# Designing an antibody Fv against a copper-exporting ATPase

The target is putative copper-exporting P-type ATPase A from Methanosarcinaceae, possibly a single domain of it.

Target sequence: MTQEIININGMMCGHCQATVEKAIKAVKGVKNVKVDLEKKQAAVEYDDAATDMSKIKKAVTDAGYEVVV

Starting Fv, numbered sequentially along each chain: VH: QVQLQQSRAELARPGASVKMSCKASGYTYTAYTIQWVKQRPGQALEWIGYIDMSNGYIKNNQKFKDKATLTADKSSSTAYMQLSSLTSDDSAVYYCARMDYDNIYWGQGTTLTVSS VL: DIVLTQSPAILSVTPGDSVSLSCRASQSVENALHWYQQRSHESPRLLITYATTLQSGIPSRFSGNGSGTDFTLNINSVETEDFGMYFCQQLHRNSITFGGGTKLEIK

In silico complex, binder last:
Amino acid sequence: MTQEIININGMMCGHCQATVEKAIKAVKGVKNVKVDLEKKQAAVEYDDAATDMSKIKKAVTDAGYEVVV
Amino acid sequence: QVQLQQSRAELARPGASVKMSCKASGYTYTAYTIQWVKQRPGQALEWIGYIDMSNGYIKNNQKFKDKATLTADKSSSTAYMQLSSLTSDDSAVYYCARMDYDNIYWGQGTTLTVSS
Amino acid sequence: DIVLTQSPAILSVTPGDSVSLSCRASQSVENALHWYQQRSHESPRLLITYATTLQSGIPSRFSGNGSGTDFTLNINSVETEDFGMYFCQQLHRNSITFGGGTKLEIK
């Protein structure tokens, strides 16, 4: 299991938080996600045999939010 | 008690620029956005964009990307919007609104009149 | 962009009537839809958040329902203070748009 933090711009409300959590959770291999709206971060736990951070970041951008590089 | 105080009404000539302000007070939470909204007389509200007061991130409505420039001074909790290359179409009331979590607070509006 | 279409554009009623105002989204906004009242020369007044949540200080004669693409603001027994403009606003997927408004006027 791999744990990583993603910095995300564009989350302005609780709906944004819920949308991002849902998008990341839907990626196969993601075990857990927690979005912190104050820190503008998602903490993600995933199986690196099933997925990678590139796929998880794409899910965020496909949902309409910006990953900070 | 969140309050938004917007700057005074502006009178400007075509081709000029103006910069208006929106000062937030009474906040208990730092991760909020200041939204900017245009309303011409008798017309609907138009979203211009927002600035995230925690990190300076800006999202613009593409319609306004060359018209409006959003900035902030975090130490004074003040957001700014500069409108450039003014025309009569820019005559409107401009609102700021603070959005945090599920709360929305509106300023009183700043009226801009562009006339020759 | 998500387009919000409000209907009717104008709704003429007598005080005491009950009315429903429609807001339709061009694609699903889930429940991320707010309702505002705006009187002449005033800032928008937030009535309903997330389709159904009545804001503090707003009379219980106001209510909202809907999800996805079709939303309704209901005013039960319109009072004279209720005449004015009503707007819907969506905030789905890091974007904000407003409807064109419904004018509620005295018949």

All structures and binding outcomes here are computed, and none is measured.

1. What happens with asparagine in place of heavy-chain Asp52, isoleucine in place of light-chain Leu91 and glutamine in place of light-chain Ile96? The originals respectively form a salt bridge with target Lys40 and touch target Cys13 and Met12. Predicted affinity decreases sharply, and no reliable pose emerges. Losing a charge pair and putting a polar group beside methionine may both hurt.

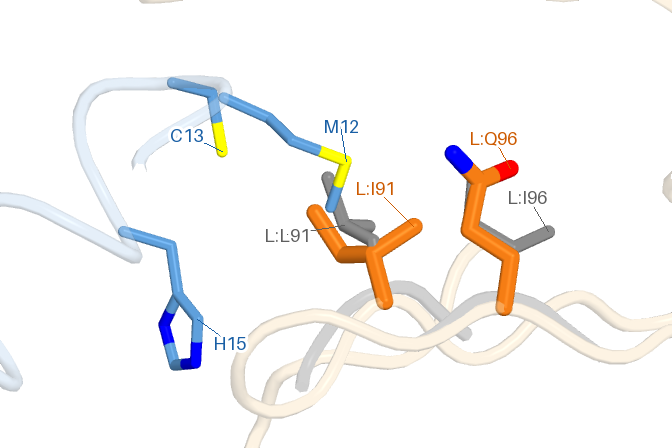
Light-chain isoleucine 91 and glutamine 96 near target Met12, Cys13 and His15, with old side chains gray, new ones orange and target residues blue. Only one of the repeated predictions is pictured each time, with dashes for its possible hydrogen bonds; the text goes by what most predictions agree on, which may be fewer bonds.

2. How about leucine in place of heavy-chain Tyr101, which rests on target Leu37, and histidine in place of light-chain Ala32, which meets target His15? The mutant underperforms the running best in silico. The leucine only grazes the target, while the histidine gains a hydrogen bond to His15 as light-chain His92 loses one. That trade probably cannot offset the looser packing.

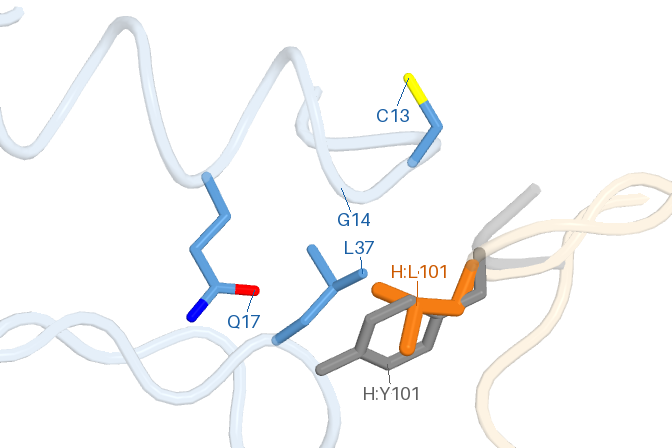
Leucine in place of heavy-chain Tyr101, near target Cys13, Gly14 and Leu37.

3. What if the light chain has arginine in place of His92 and phenylalanine in place of Asn94? His92 hydrogen-bonds to target His15, and Asn94 lies against target Gly10 and Tyr65. The result is a large predicted loss. The pose is uncertain, but the bigger side chains may crowd the interface.

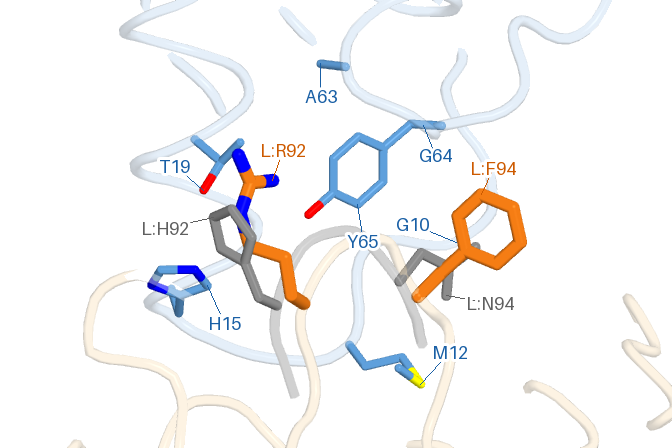
Light-chain arginine 92 and phenylalanine 94, near target Gly10, His15 and Tyr65.

4. What follows from heavy-chain glycine in place of Ala31, threonine in place of Ile58 and alanine in place of Ile104, plus threonine in place of light-chain Ser95? Ala31 touches target Glu38, Ser95 brushes target Met12, and neither isoleucine makes lasting contact. Computed binding goes down steeply, leaving no dependable pose. Such sparse contacts do not explain the drop.

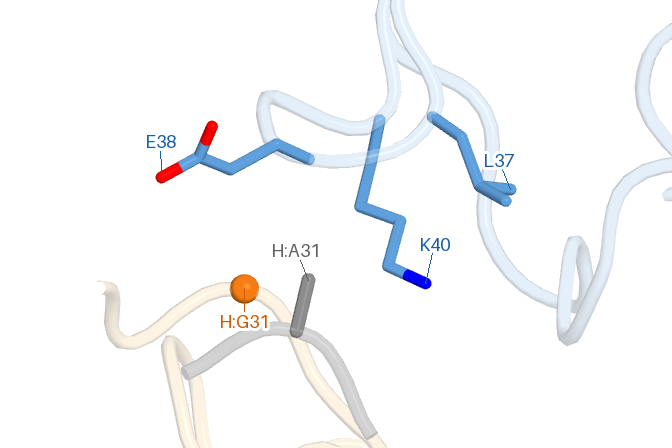
Glycine in place of heavy-chain Ala31, near target Leu37, Glu38 and Lys40.

5. How does the Fv fare with histidines in place of heavy-chain Tyr57 and light-chain Arg93, and tyrosine in place of light-chain Asn94? Tyr57 covers target Asn9 and Gly10 and hydrogen-bonds to Glu66. Arg93 bonds to the target's Asp62 backbone and touches Ala63, while Asn94 meets target Gly10 and Tyr65. The mutant is inferior by the score. Its placement is unclear, though the shorter histidines may miss those partners.

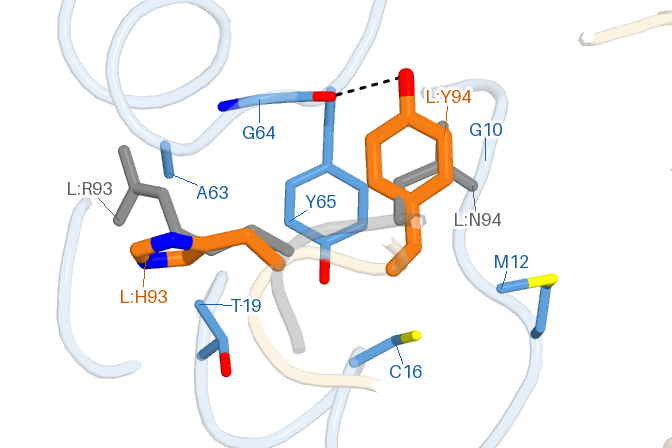
Light-chain histidine 93 and tyrosine 94, near target Gly10, Ala63 and Tyr65.

6. What about light-chain aspartate in place of Asn31, proline in place of Ala32 and glycine in place of Arg93? Asn31 skims target His15, Ala32 sits against it, and Arg93 holds target Asp62 and Ala63. Predicted affinity decreases. The new contacts cannot be trusted, but removing the arginine side chain is a plausible cost.

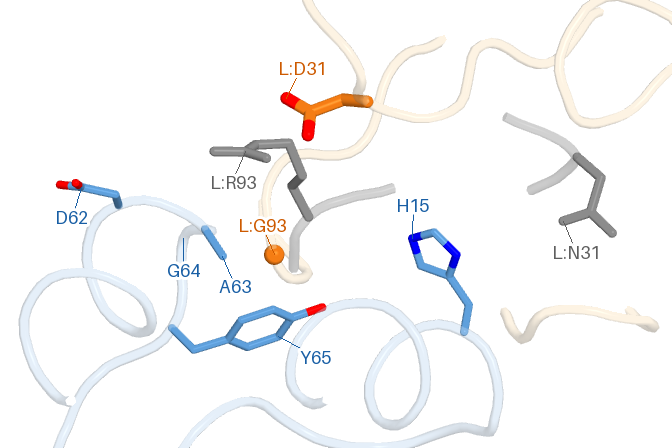
Light-chain aspartate 31 and glycine 93, near target His15, Asp62 and Ala63.

7. What if the heavy chain takes glutamine in place of Asp52, aspartate in place of Tyr57 and phenylalanine in place of Tyr101? Asp52 pairs with target Lys40, Tyr57 contacts target Asn9, Gly10 and Glu66, and Tyr101 meets target Leu37. This mutant underperforms badly in silico, without a settled pose. A lost salt bridge and repulsion from Glu66 could both contribute.

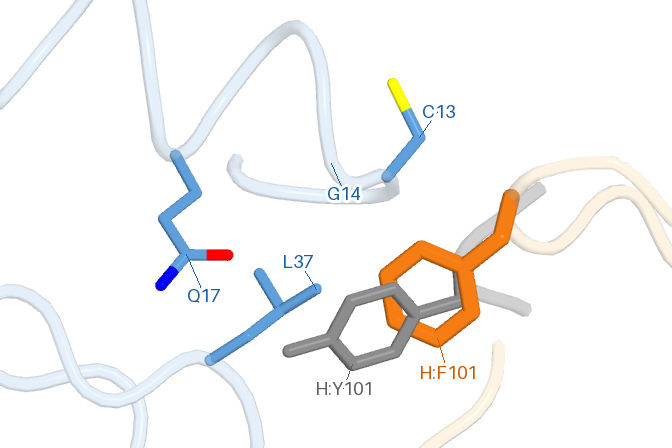
Heavy-chain phenylalanine 101 laid onto the earlier pose, near target Gly14 and Leu37.

8. What comes of tryptophans in place of heavy-chain Ala31 and Tyr101, histidine in place of heavy-chain Asn55 and aspartate in place of light-chain Arg93? The first two touch target Glu38 and Leu37, and the others hydrogen-bond to target Asn9 and Asp62. The predicted loss is large, and the geometry is unresolved. Added bulk or an acid near Asp62 might be responsible.

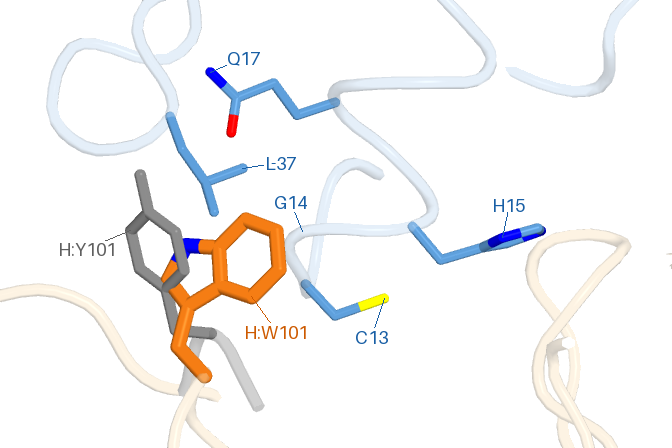
Heavy-chain tryptophan 101 laid onto the earlier pose, near target Gly14, His15 and Leu37.

9. How does binding respond to glutamates in place of heavy-chain Asn55 and light-chain Arg93, with arginine in place of light-chain Glu30? Asn55 and Arg93 bond to target Asn9 and Asp62, while Glu30 touches target His15 and pairs with Lys22. Computed binding goes far down. No pose is convincing, but both charge reversals could bring like charges together.

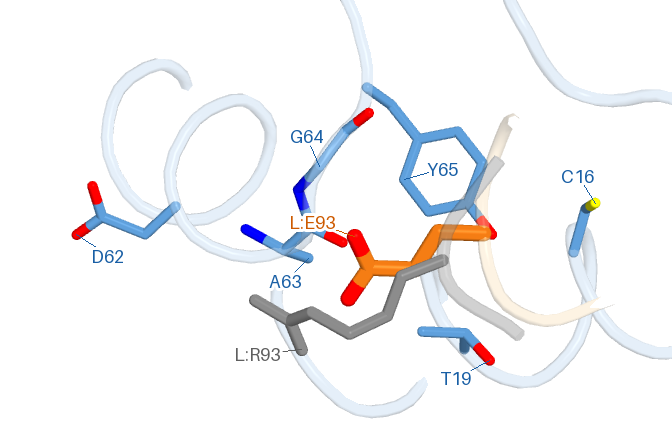
Light-chain glutamate 93 laid onto the earlier pose, near target Asp62 and Ala63.

10. What about light-chain leucines in place of Tyr50 and Arg93, with aspartate in place of Asn94? Tyr50 leans on target His15, Arg93 on target Asp62 and Ala63, and Asn94 on target Gly10 and Tyr65. By the score, the mutant is inferior to the running best, still the starting Fv. Its contacts are uncertain, though leucine's inability to form side-chain hydrogen bonds may matter at 93.

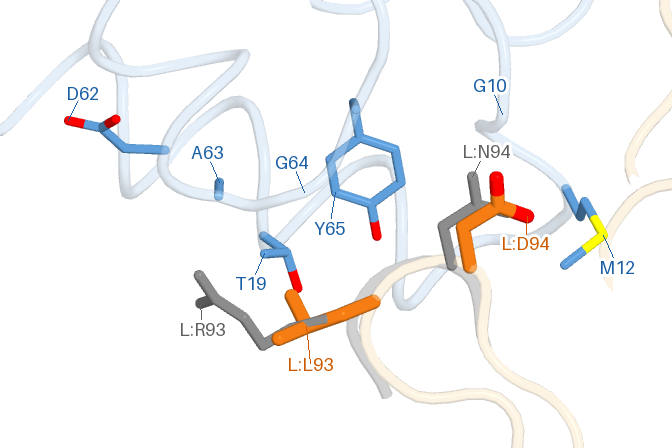
Light-chain leucine 93 and aspartate 94, near target Gly10, Asp62 and Tyr65.

11. What happens with phenylalanine in place of heavy-chain Tyr50 and aspartate in place of light-chain Asn31? Tyr50 hydrogen-bonds to the target's Gly10 backbone and presses on Met12, while Asn31 skims target His15. Predicted affinity increases, and this becomes the running best. Phe50 packs against Gly10 and Met12, and Asp31 still only skims His15. Light-chain Asn94 trades packing for a hydrogen bond to the Gly10 backbone, while heavy-chain Tyr57 loses its bond to target Glu66. Removing the hydroxyl may free Gly10 for Asn94, though neither swap is tested alone.

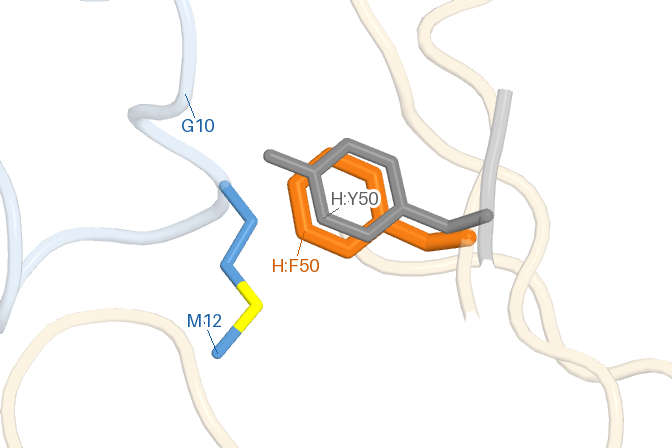
Phenylalanine in place of heavy-chain Tyr50, beside target Gly10 and Met12.

12. What follows from lysine in place of heavy-chain Tyr101, with light-chain proline in place of Ala32 and glutamate in place of Gln55? Tyr101 touches target Leu37 and now bonds backbone to backbone with Gly14. Ala32 meets target His15, and Gln55 has no stable target partner. The mutant outperforms the running best in silico, so all three swaps carry forward. Lys101 and Pro32 keep the old contacts, Glu55 stays unengaged, and light-chain Arg93 adds contact with target Gly64. These small differences explain little, although proline might steady its loop.

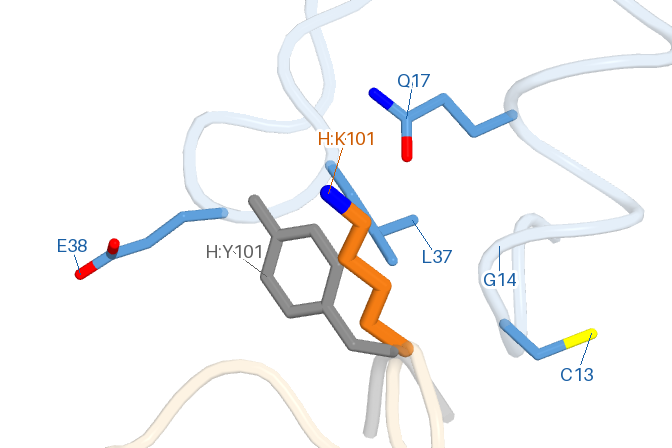
Lysine in place of heavy-chain Tyr101, near target Gly14, Leu37 and Glu38.

13. How about serine in place of heavy-chain Thr30, with light-chain phenylalanine in place of Leu33 and threonine in place of Ser95? Ser95 brushes target Met12, and the others make no regular contact. Computed binding goes down, and the swaps are dropped. Ser30 gains a hydrogen bond to target Glu38, so the contacts do not account for the loss.

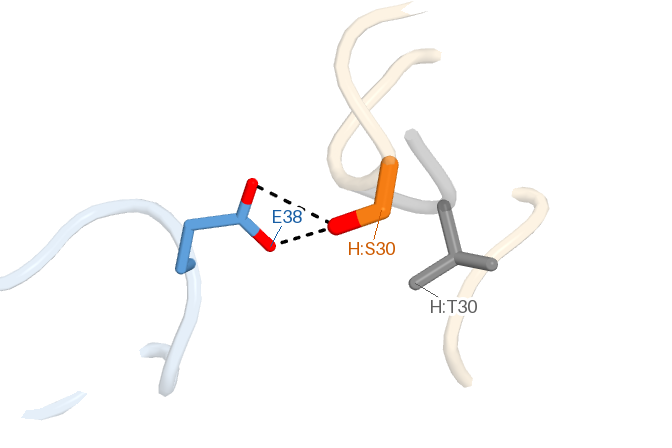
Serine in place of heavy-chain Thr30, beside target Glu38.

14. What if methionine in place of heavy-chain Ile104 joins light-chain phenylalanine in place of Leu33, tyrosine in place of His92 and threonine in place of Ser95? In the running best, none holds the target steadily, though Ser95 brushes its Met12. A predicted gain makes this the new running best. Tyr92 and Thr95 only graze target His15 and Met12. However, heavy-chain Asp102 now hydrogen-bonds to the target's Gly14 and His15 backbone, and light-chain Asp31 settles against His15. Heavy-chain Met99 and Lys101 release target Met12 and Leu37, and light-chain Arg93 leaves target Gly64. The benefit seems indirect, perhaps from shifted loops, and no single swap can be credited.

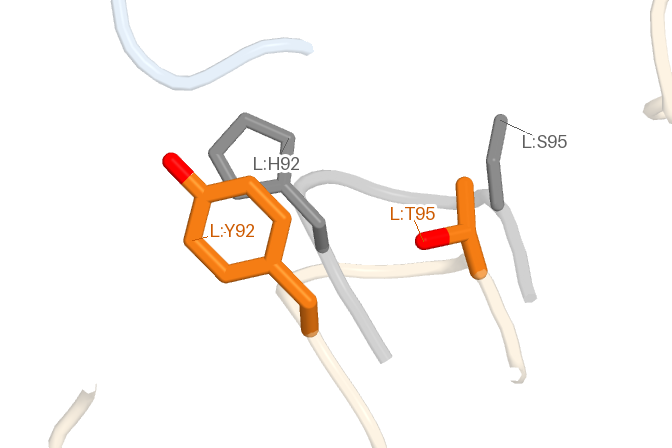
Light-chain tyrosine 92 and threonine 95, with no target residue close enough to draw.

15. What comes of lysine in place of heavy-chain Tyr57 and leucine in place of light-chain Arg93? Tyr57 covers target Asn9, Gly10 and Glu66. Arg93 touches target Ala63 and bonds to its backbone, while its own backbone bonds to target His15. Predicted affinity decreases greatly, so the running best stands. No clear pose remains, possibly because both the ring's packing and arginine's side-chain bonding are gone.

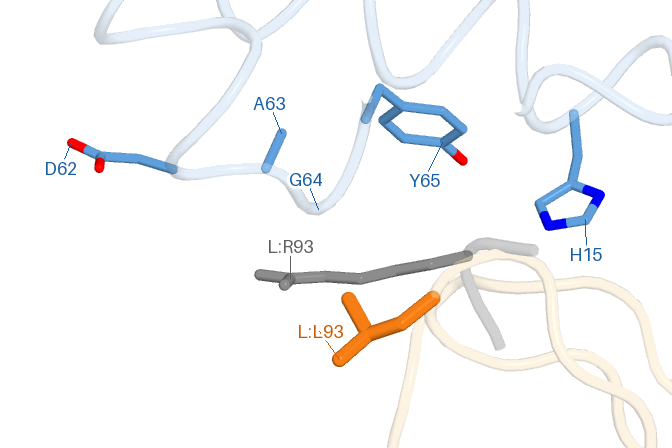
Light-chain leucine 93 laid onto the earlier pose, near target His15 and Ala63.

The overall best is mutant 14, far superior to the start by the score, with a moderately confident predicted interface.

Final sequence: VH: QVQLQQSRAELARPGASVKMSCKASGYTYTAYTIQWVKQRPGQALEWIGFIDMSNGYIKNNQKFKDKATLTADKSSSTAYMQLSSLTSDDSAVYYCARMDKDNMYWGQGTTLTVSS VL: DIVLTQSPAILSVTPGDSVSLSCRASQSVEDPFHWYQQRSHESPRLLITYATTLESGIPSRFSGNGSGTDFTLNINSVETEDFGMYFCQQLYRNTITFGGGTKLEIK

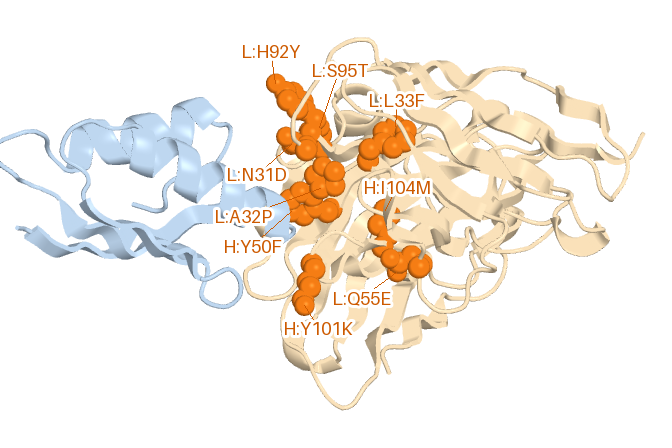
The final complex, with the target pale blue, the binder pale orange and side chains that differ from the start as orange spheres.

The predictions favor nonpolar packing around target Met12 and Cys13, supplied by heavy-chain Thr33, Phe50 and Met99 and light-chain Ile96. Target His15 suits a mixed pocket of light-chain Asp31, Pro32 and Leu91, while heavy-chain Asp102 and the Lys101 backbone hydrogen-bond to the target backbone nearby. Acids at heavy-chain 52 and light-chain 30 pair with target Lys40 and Lys22, and asparagines at heavy-chain 55 and light-chain 94 bond to target Asn9 and Gly10.

They also favor keeping the ring of heavy-chain Tyr57 and the long, hydrogen-bonding side chain of light-chain Arg93. Every mutant that replaces either, reverses an interface charge, neutralizes heavy-chain Asp52 or puts an aromatic at light-chain 94 shows a predicted loss. These are the changes to avoid, with the caution that each is tried only alongside other swaps.